Reading a minibinder's interface with D-aminoacyl-tRNA deacylase

The target is D-aminoacyl-tRNA deacylase: MIALIQRVTRASVTVEDEVTGKIGPGLLVLLGVEKEDDEQKANRLCERVLGYRIFSDADGKMNLNVQQAGGSVLVVSQFTLAADTERGMRPSFSGGAAPDRAQALYEYFVERCRQQAINTQTGRFAADMQVELVNDGPVTFWLQV

The starting minibinder is: RERYSFVELLLLLLSFTDPEEVREFLKDNGGEFRDPDSGSEVIATYDEEDRSFRLVFRNRYYR

A model of the two together, with the target as the first chain:
């Protein structure tokens, strides 16, 4: 399971001119669900995403995770992450899970984030989504379990 | 007219540490990119006041 995380000052998802999810400061989480993913991998990835120390503390050092920084998360399904692992690992678009499996694990991941008492906003799985973000520095990580 | 996958473009734009590099990249390539795999468009704009970029993309999984 893959999470491409981007620190943002704001981000949003719009479907047919309706905003489905919007955050201020926090993380845009682009989630790719792979064929062999399960709930255990989703739990572990959620822990890594929410625990990743990429927010500045009072001394300007990146010692805080998103929860400690009081940020929000916007979780967006991005099937091309599973297909675009070809940079030395998976050269084919067949790496992604089937739609029903991908949706179930995406919703499971979102619920795990909400259970950590963090403001969790979402896109709409498999919709024609317009995703907007404004980056907050060059803080981007590819997390994979 | 460079063509990038969405992931390649996102990683490239987010890797620039100098606002001048982002601005020159967008100037040389335009602010509109097509994902060759999905045919989706990515629009990138640079905000010189905030020294940030705004990225808008369409995510189309099922047709």
């Amino acid at each position: 399971m893959i999470a491409l995380i981007q620190r943002v000052t704001r981000a949003s998802v719009t479907v047919e001119d309706e905003v489905t999810g919007k955050i201020g400061p926090g993380l845009l989480v682009l989630l790719g669900v792979e064929k062999e993913d399960d709930e255990q991998k989703a739990n572990r990835l959620c822990e890594r995403v929410l625990g990743y120390r990429i927010f500045s503390d009072a001394d300007g050092k990146m010692n805080l995770n998103v929860q400690q920084a009081g940020g929000s998360v916007l979780v967006v399904s991005q099937f091309t992450l599973a297909a675009d692992t070809e940079r030395g690992m998976r050269p084919s678009f067949s790496g992604g899970a089937a739609p029903d499996r991908a949706q179930a694990l995406y919703e499971y991941f979102v619920e795990r984030c909400r259970q950590q008492a963090i403001n969790t906003q979402t896109g709409r799985f498999a919709a024609d989504m317009q995703v907007e973000l404004v980056n907050d520095g060059p803080v981007t990580f590819w997390l994979q379990v | 007219r460079e063509r990038y996958s969405f992931v390649e473009l996102l990683l490239l734009l987010l890797s620039f540490t100098d606002p001048e590099e982002v601005r020159e990249f967008l100037k040389d390539n335009g602010g509109e990119f097509r994902d060759p795999d999905s045919g989706s468009e990515v629009i990138a704009t640079y905000d010189e006041e905030d020294r940030s970029f705004r990225l808008v993309f369409r995510n189309r999984y099922y047709r």

However plausible they look, all structures and binding effects here are computed, not measured.

Q: Would the binder swaps p.Ser5Thr and p.Ser52Val strengthen its grip on the target?

A: Yes, binding is predicted to strengthen, and this variant becomes the incumbent. Thr5 gives up serine's hydrogen bond to target Asp84, while Val52, on the binder's third strand, rests against target Glu132. That strand slides along the target: binder Phe53 now pairs its backbone with target Leu133 instead of Asn135, and binder Arg54 escapes the like charge of target Arg10. The new alignment may explain the gain.

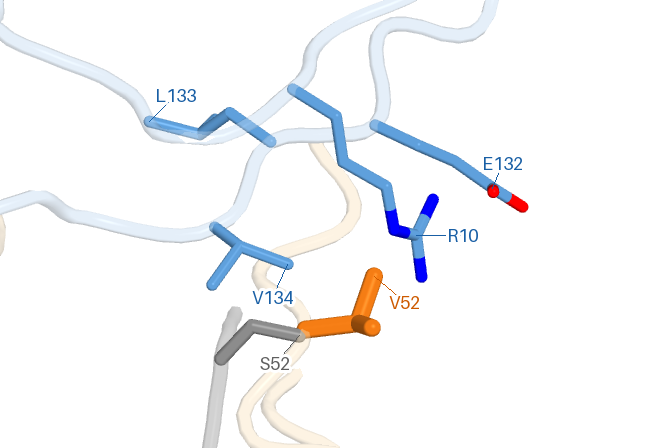
The p.Ser52Val site with target Arg10, Glu132, Leu133 and Val134, old side chain gray, new one orange and target blue. The close-ups each come from a single predicted structure, whose polar contacts are dashed; the text goes by what most predictions agree on, which may be fewer bonds.

Q: Would the binder bind better or worse after p.Ser15Gln and p.Arg58Tyr?

A: Worse, by prediction, with no reliable placement on the target. In the incumbent, helix residue Ser15 only grazes the target, while strand residue Arg58 lies against target Asp128. Removing a positive charge beside that acid is a plausible cost.

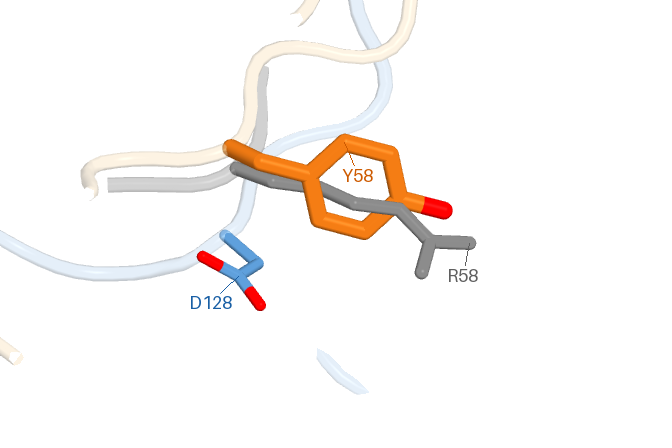
The p.Arg58Tyr swap with target Asp128.

Q: Do p.Asp50Ala, p.Leu55Val and p.Arg58Asn impair binding?

A: Yes, modelled binding is impaired. Loop position 50 stays peripheral. Val55 keeps the strand's backbone bond to target Val131 but loses leucine's contact with target Leu133, and Asn58 hardly reaches target Asp128. Both shorter side chains seem to leave the interface less well filled.

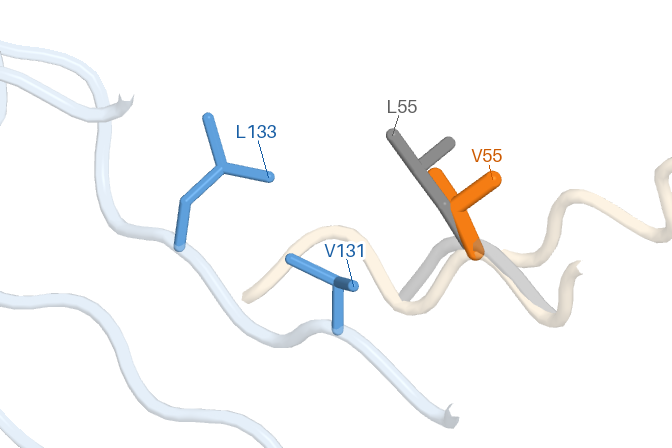
The p.Leu55Val swap with target Val131 and Leu133.

Q: Are p.Leu10Lys, p.Phe57Tyr and p.Tyr62Phe likely to hurt the interaction?

A: Yes, the predicted damage is large, and no dependable pose emerges. The incumbent's Leu10 touches target Leu4, its Phe57 nestles among target Leu30, Val76, Met129 and Val131, and its Tyr62 covers a patch around target Phe79. Putting a charge or a hydroxyl into the first two greasy sites is probably costly.

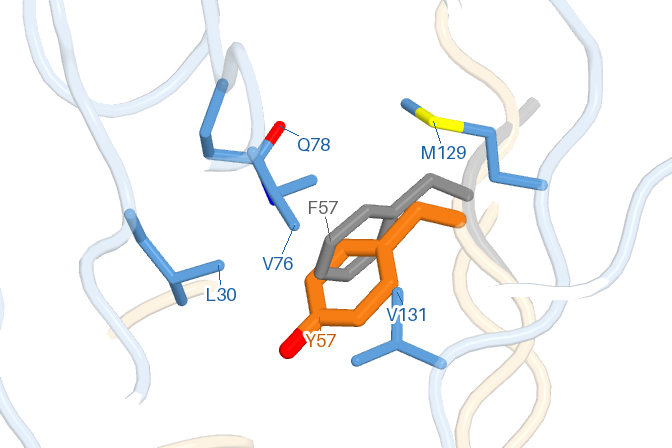
The p.Phe57Tyr swap with target Leu30, Val76, Gln78, Met129 and Val131.

Q: Would the variant with p.Phe16Met and p.Tyr61Ala bind more weakly than the incumbent, or more strongly?

A: Probably neither; the predictions are roughly equal, and the incumbent stays. Loop position 16 only skims target Pro138 either way, and Ala61 still touches target Phe79, suggesting that tyrosine's ring is dispensable here.

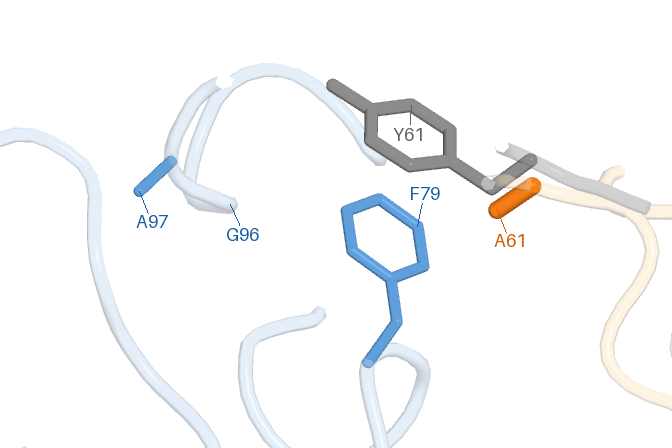
The p.Tyr61Ala swap with target Phe79, Gly96 and Ala97.

Q: Would p.Ser40Gly and p.Arg51Lys strengthen the grip?

A: No, the grip is expected to weaken. Lys51 stays as marginal as arginine, but Gly40 gives up most of serine's contact with target Phe79. Glycine's flexibility may also loosen the binder's second strand.

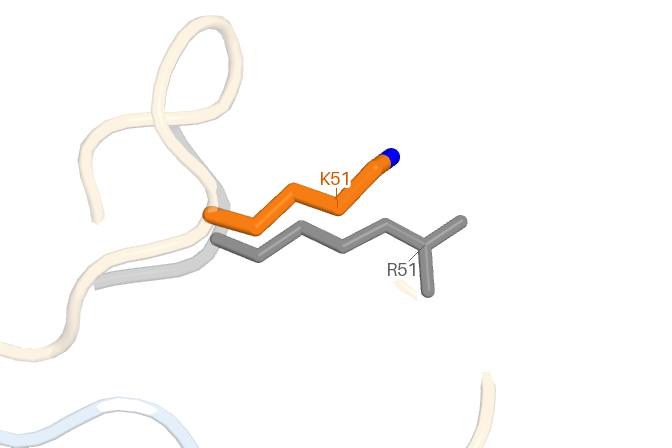
The p.Arg51Lys swap, with no target residue near enough to draw.

Q: Is binding better or worse after p.Ser15Trp and p.Leu55Asn?

A: Much worse, the prediction says, and the binder's position becomes uncertain. Trp15 puts great bulk where serine just brushes target Pro138 and Thr140. Asn55 puts a polar amide where leucine meets target Leu133. Either could be responsible.

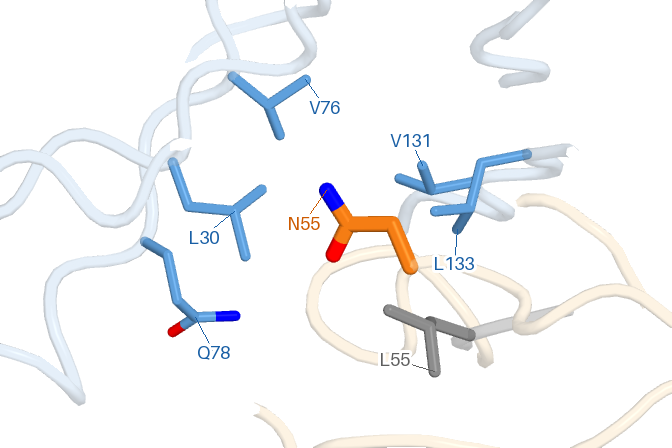
The p.Leu55Asn swap laid onto the incumbent's pose, with target Leu30, Val76, Val131 and Leu133.

Q: Do p.Phe6Ser, p.Asp50Tyr and p.Tyr61Asp impair binding?

A: Yes, computed binding suffers. Ser6 loses the helix's ring contacts with target Gln78 and Thr80, and Tyr50 finds no lasting partner. Asp61 gains a hydrogen bond to the backbone of target Phe79, but the pose moves: binder Phe53 pairs with target Asn135 again, and binder Arg54 returns near target Arg10. This looks like a retreat toward the starting alignment.

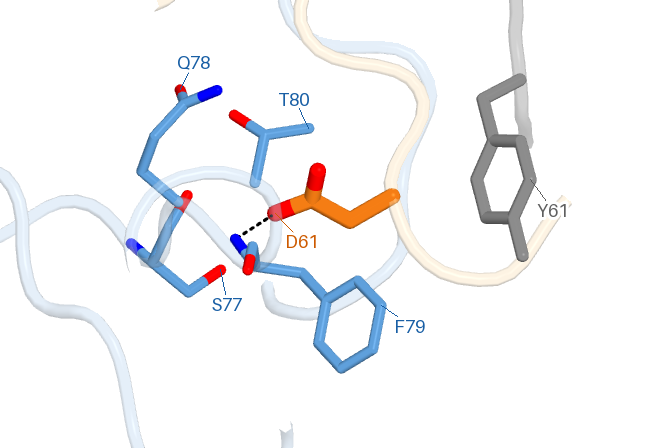
The p.Tyr61Asp site with target Ser77, Gln78, Phe79 and Thr80, the old binder laid onto the new pose.

Q: Should we expect p.Val52Trp and p.Leu55His to hurt the interaction?

A: Yes, severely, according to the prediction, which settles on no trustworthy pose. Tryptophan may crowd valine's spot against target Glu132, and polar histidine may be a poor substitute for leucine beside target Leu133.

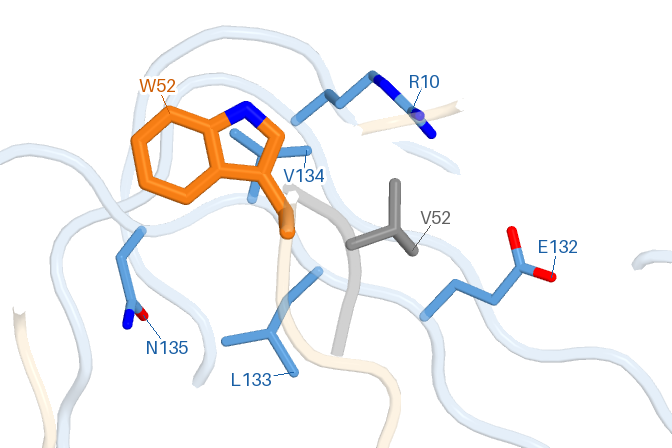
The p.Val52Trp swap laid onto the incumbent's pose, with target Arg10, Glu132, Leu133, Val134 and Asn135.

Q: Would the variant with p.Phe6Ile, p.Val7Ala and p.Phe53Leu bind more weakly or more strongly?

A: Far more strongly, by prediction, and it becomes the incumbent. Ile6 retains the contact with target Thr80. Ala7 keeps target Leu81 and adds target Trp142 and Asp84, the latter with a backbone hydrogen bond. Leu53 preserves the pairing with target Leu133. Binder Leu14 now reaches target Leu4 and Leu133, although binder Leu10, Leu11 and Leu55 lose some packing. Smaller hydrophobic side chains may let the helix seat better, but no single swap can claim the gain.

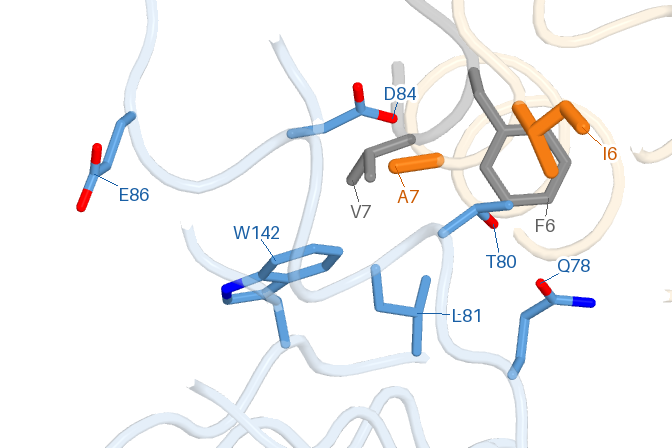
The p.Val7Ala and p.Phe6Ile swaps with target Gln78, Thr80, Leu81, Asp84 and Trp142.

Q: Would p.Arg54Leu, p.Leu55Val and p.Arg58Met strengthen the grip?

A: No, the modelled grip weakens sharply, leaving no credible pose. The incumbent's Arg54 forms a salt bridge with target Glu132, and its Arg58 lies on target Asp128. Neutral replacements cannot complement those acids, and valine at 55 may add to the cost.

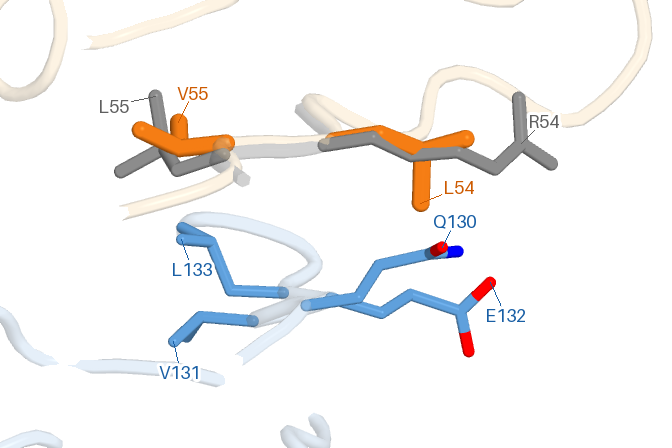
The p.Arg54Leu and p.Leu55Val swaps with target Gln130, Val131, Glu132 and Leu133.

Q: Would the binder fare better or worse after p.Leu10Glu, p.Leu11Ala and p.Arg54Val?

A: Far worse in the prediction, with its placement unresolved. Both helix leucines touch the target only lightly by now, but Glu10 would bring a charge near target Leu4 and Leu30, and Ala11 offers less hydrophobic surface. Val54 cannot form the salt bridge to target Glu132.

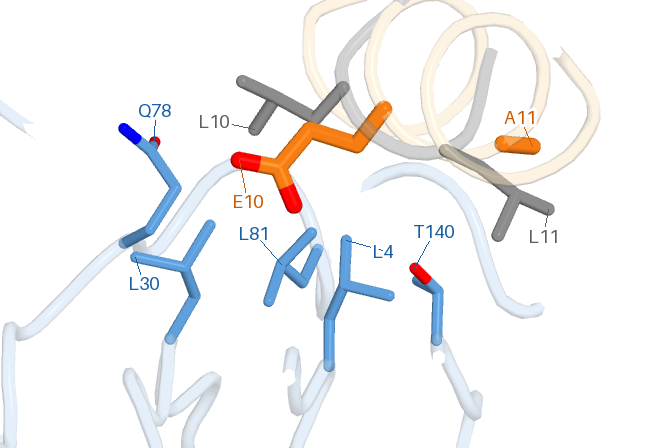
The p.Leu10Glu and p.Leu11Ala swaps laid onto the incumbent's pose, with target Leu4, Leu30, Gln78, Leu81 and Thr140.

Q: Do p.Leu14Met, p.Arg54His and p.Arg58Met impair binding?

A: Yes, predicted binding declines. Met14 keeps its backbone bonds to target Gln6 and Thr140 but trades target Leu133 for Leu30. His54 and Met58 still touch target Glu132 and Asp128, respectively, yet the salt bridge at 54 is gone. Contact without a matching charge seems to be worth less here.

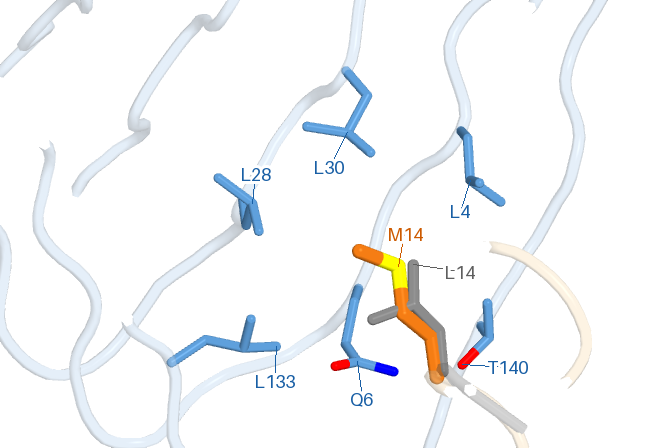
The p.Leu14Met swap with target Leu4, Gln6, Leu30, Leu133 and Thr140.

Q: Are p.Thr5Asn, p.Val52Tyr and p.Val56Leu likely to hurt the interaction?

A: Yes, the prediction says they hurt it. Asn5 loses the hydrogen bond threonine now makes to target Asp84, Tyr52 merely keeps valine's contact with target Glu132, and Leu56 eases away from target Gln130. The original beta-branched residues, which favor extended backbone, may fit better.

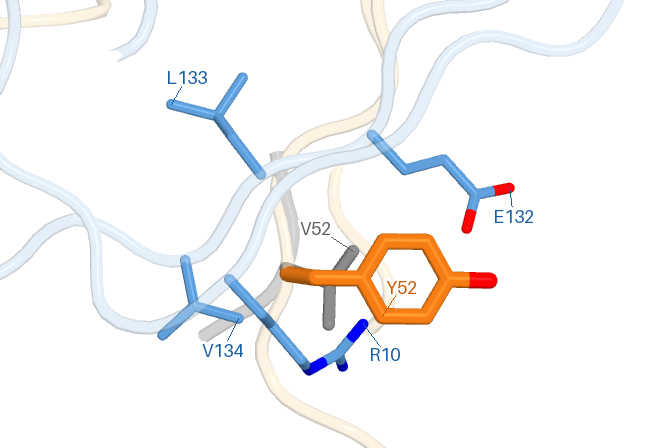
The p.Val52Tyr swap with target Arg10, Glu132, Leu133 and Val134.

Q: Would the variant with p.Leu14Met and p.Asn59Lys bind more weakly than the incumbent, or more strongly?

A: Much more weakly, by prediction. Met14 picks up target Leu30 but lets go of target Leu4 and Leu133. Lys59, in the loop after the strand, loses asparagine's contact with target Ala126. Binder Phe57 also withdraws from target Leu30 and Val76, and binder Arg60 loses its salt bridge to target Asp128, so the disturbance seems to spread.

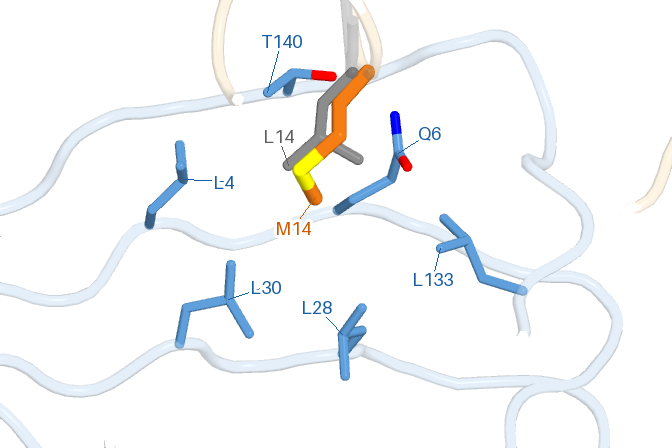
The p.Leu14Met swap with target Leu4, Gln6, Leu28, Leu30 and Leu133.

Q: Would p.Leu55Ala and p.Arg60Lys strengthen the grip?

A: No, a large loss is predicted, with no convincing pose. Lysine could in principle keep arginine's salt bridge to target Asp128, and alanine could keep the backbone bond to target Val131. The known contacts therefore explain little; perhaps Leu55 also supports the binder's own fold.

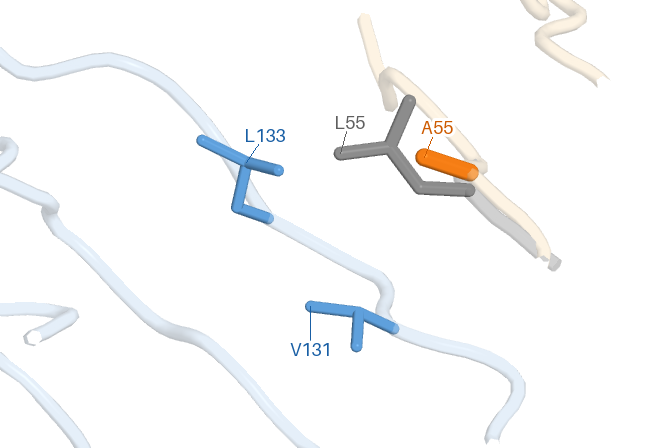
The p.Leu55Ala swap with target Val131 and Leu133.

Q: Is binding better or worse after p.Arg51Tyr, p.Val52Tyr and p.Asn59Trp?

A: Much worse, as computed. The new tyrosines add no contacts. Trp59 reaches target Pro99 but drops the backbone bond to target Asp128, while binder Tyr62 loses target Phe79 and Ala102. The bulky ring may be displacing its neighbor.

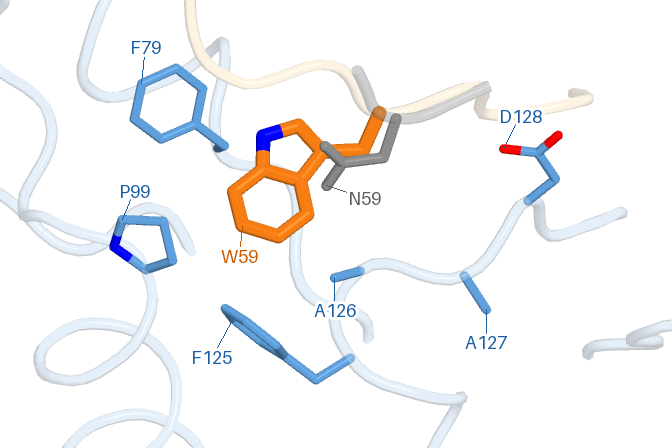
The p.Asn59Trp swap with target Phe79, Pro99, Phe125, Ala126 and Asp128.

Q: Do p.Leu11Ile and p.Thr17Pro impair binding?

A: No, predicted binding improves, and both swaps are kept. Where leucine only grazes the target, Ile11 fits against target Leu4 and Trp142. Pro17 touches target Pro138 less than threonine does, though it may stiffen its loop. Better helix packing is a plausible reason, but the swaps are not tested apart.

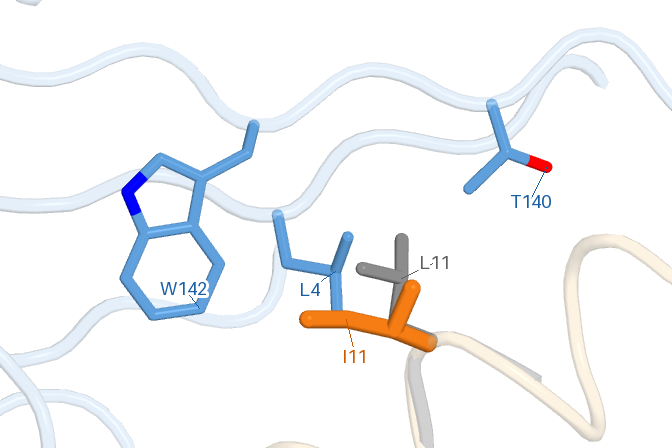
The p.Leu11Ile swap with target Leu4, Thr140 and Trp142.

This incumbent is the best design overall, predicted to bind far better than the start. It carries p.Ser5Thr, p.Phe6Ile, p.Val7Ala, p.Leu11Ile, p.Thr17Pro, p.Ser52Val and p.Phe53Leu.

Its sequence is: RERYTIAELLILLLSFPDPEEVREFLKDNGGEFRDPDSGSEVIATYDEEDRVLRLVFRNRYYR

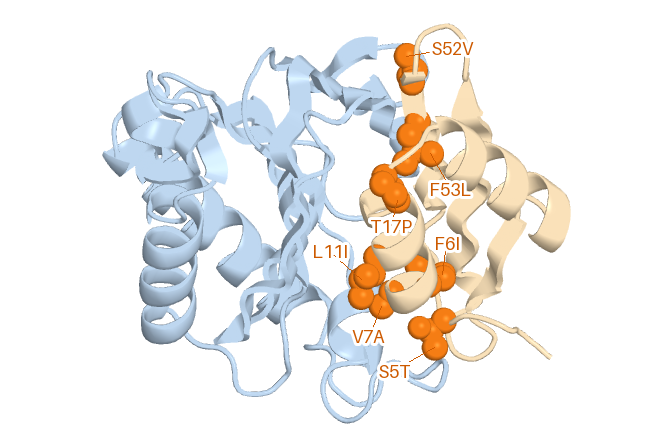
The final complex, target pale blue and binder pale orange, with side chains that differ from the start as orange spheres.

So what does this target want? The predictions favor a binder strand whose Leu53, Leu55 and Phe57 pair their backbones with target Leu133, Val131 and Met129, with the Phe57 ring filling the hydrophobic site by target Leu30 and Val76. They favor compact valines at binder positions 52 and 56, and arginines at 54 and 58 facing target Glu132 and Asp128.

On the binder's helix, they favor modest aliphatic side chains: Ile6 on target Thr80, Ala7 on target Leu81, Ile11 on target Leu4 and Trp142, and Leu14 on target Leu4, Gln6 and Leu133. Binder Ser40, Asn59 and Tyr62 gather around target Phe79, while binder position 61 appears more forgiving.

The predictions disfavor variants with a charge at binder position 10, methionine at 14, large rings at 52, long or bulky side chains at 59, neutral residues at 54 or 58, or a smaller or polar residue at 55. Because every swap comes with others, these preferences remain inferences from combinations.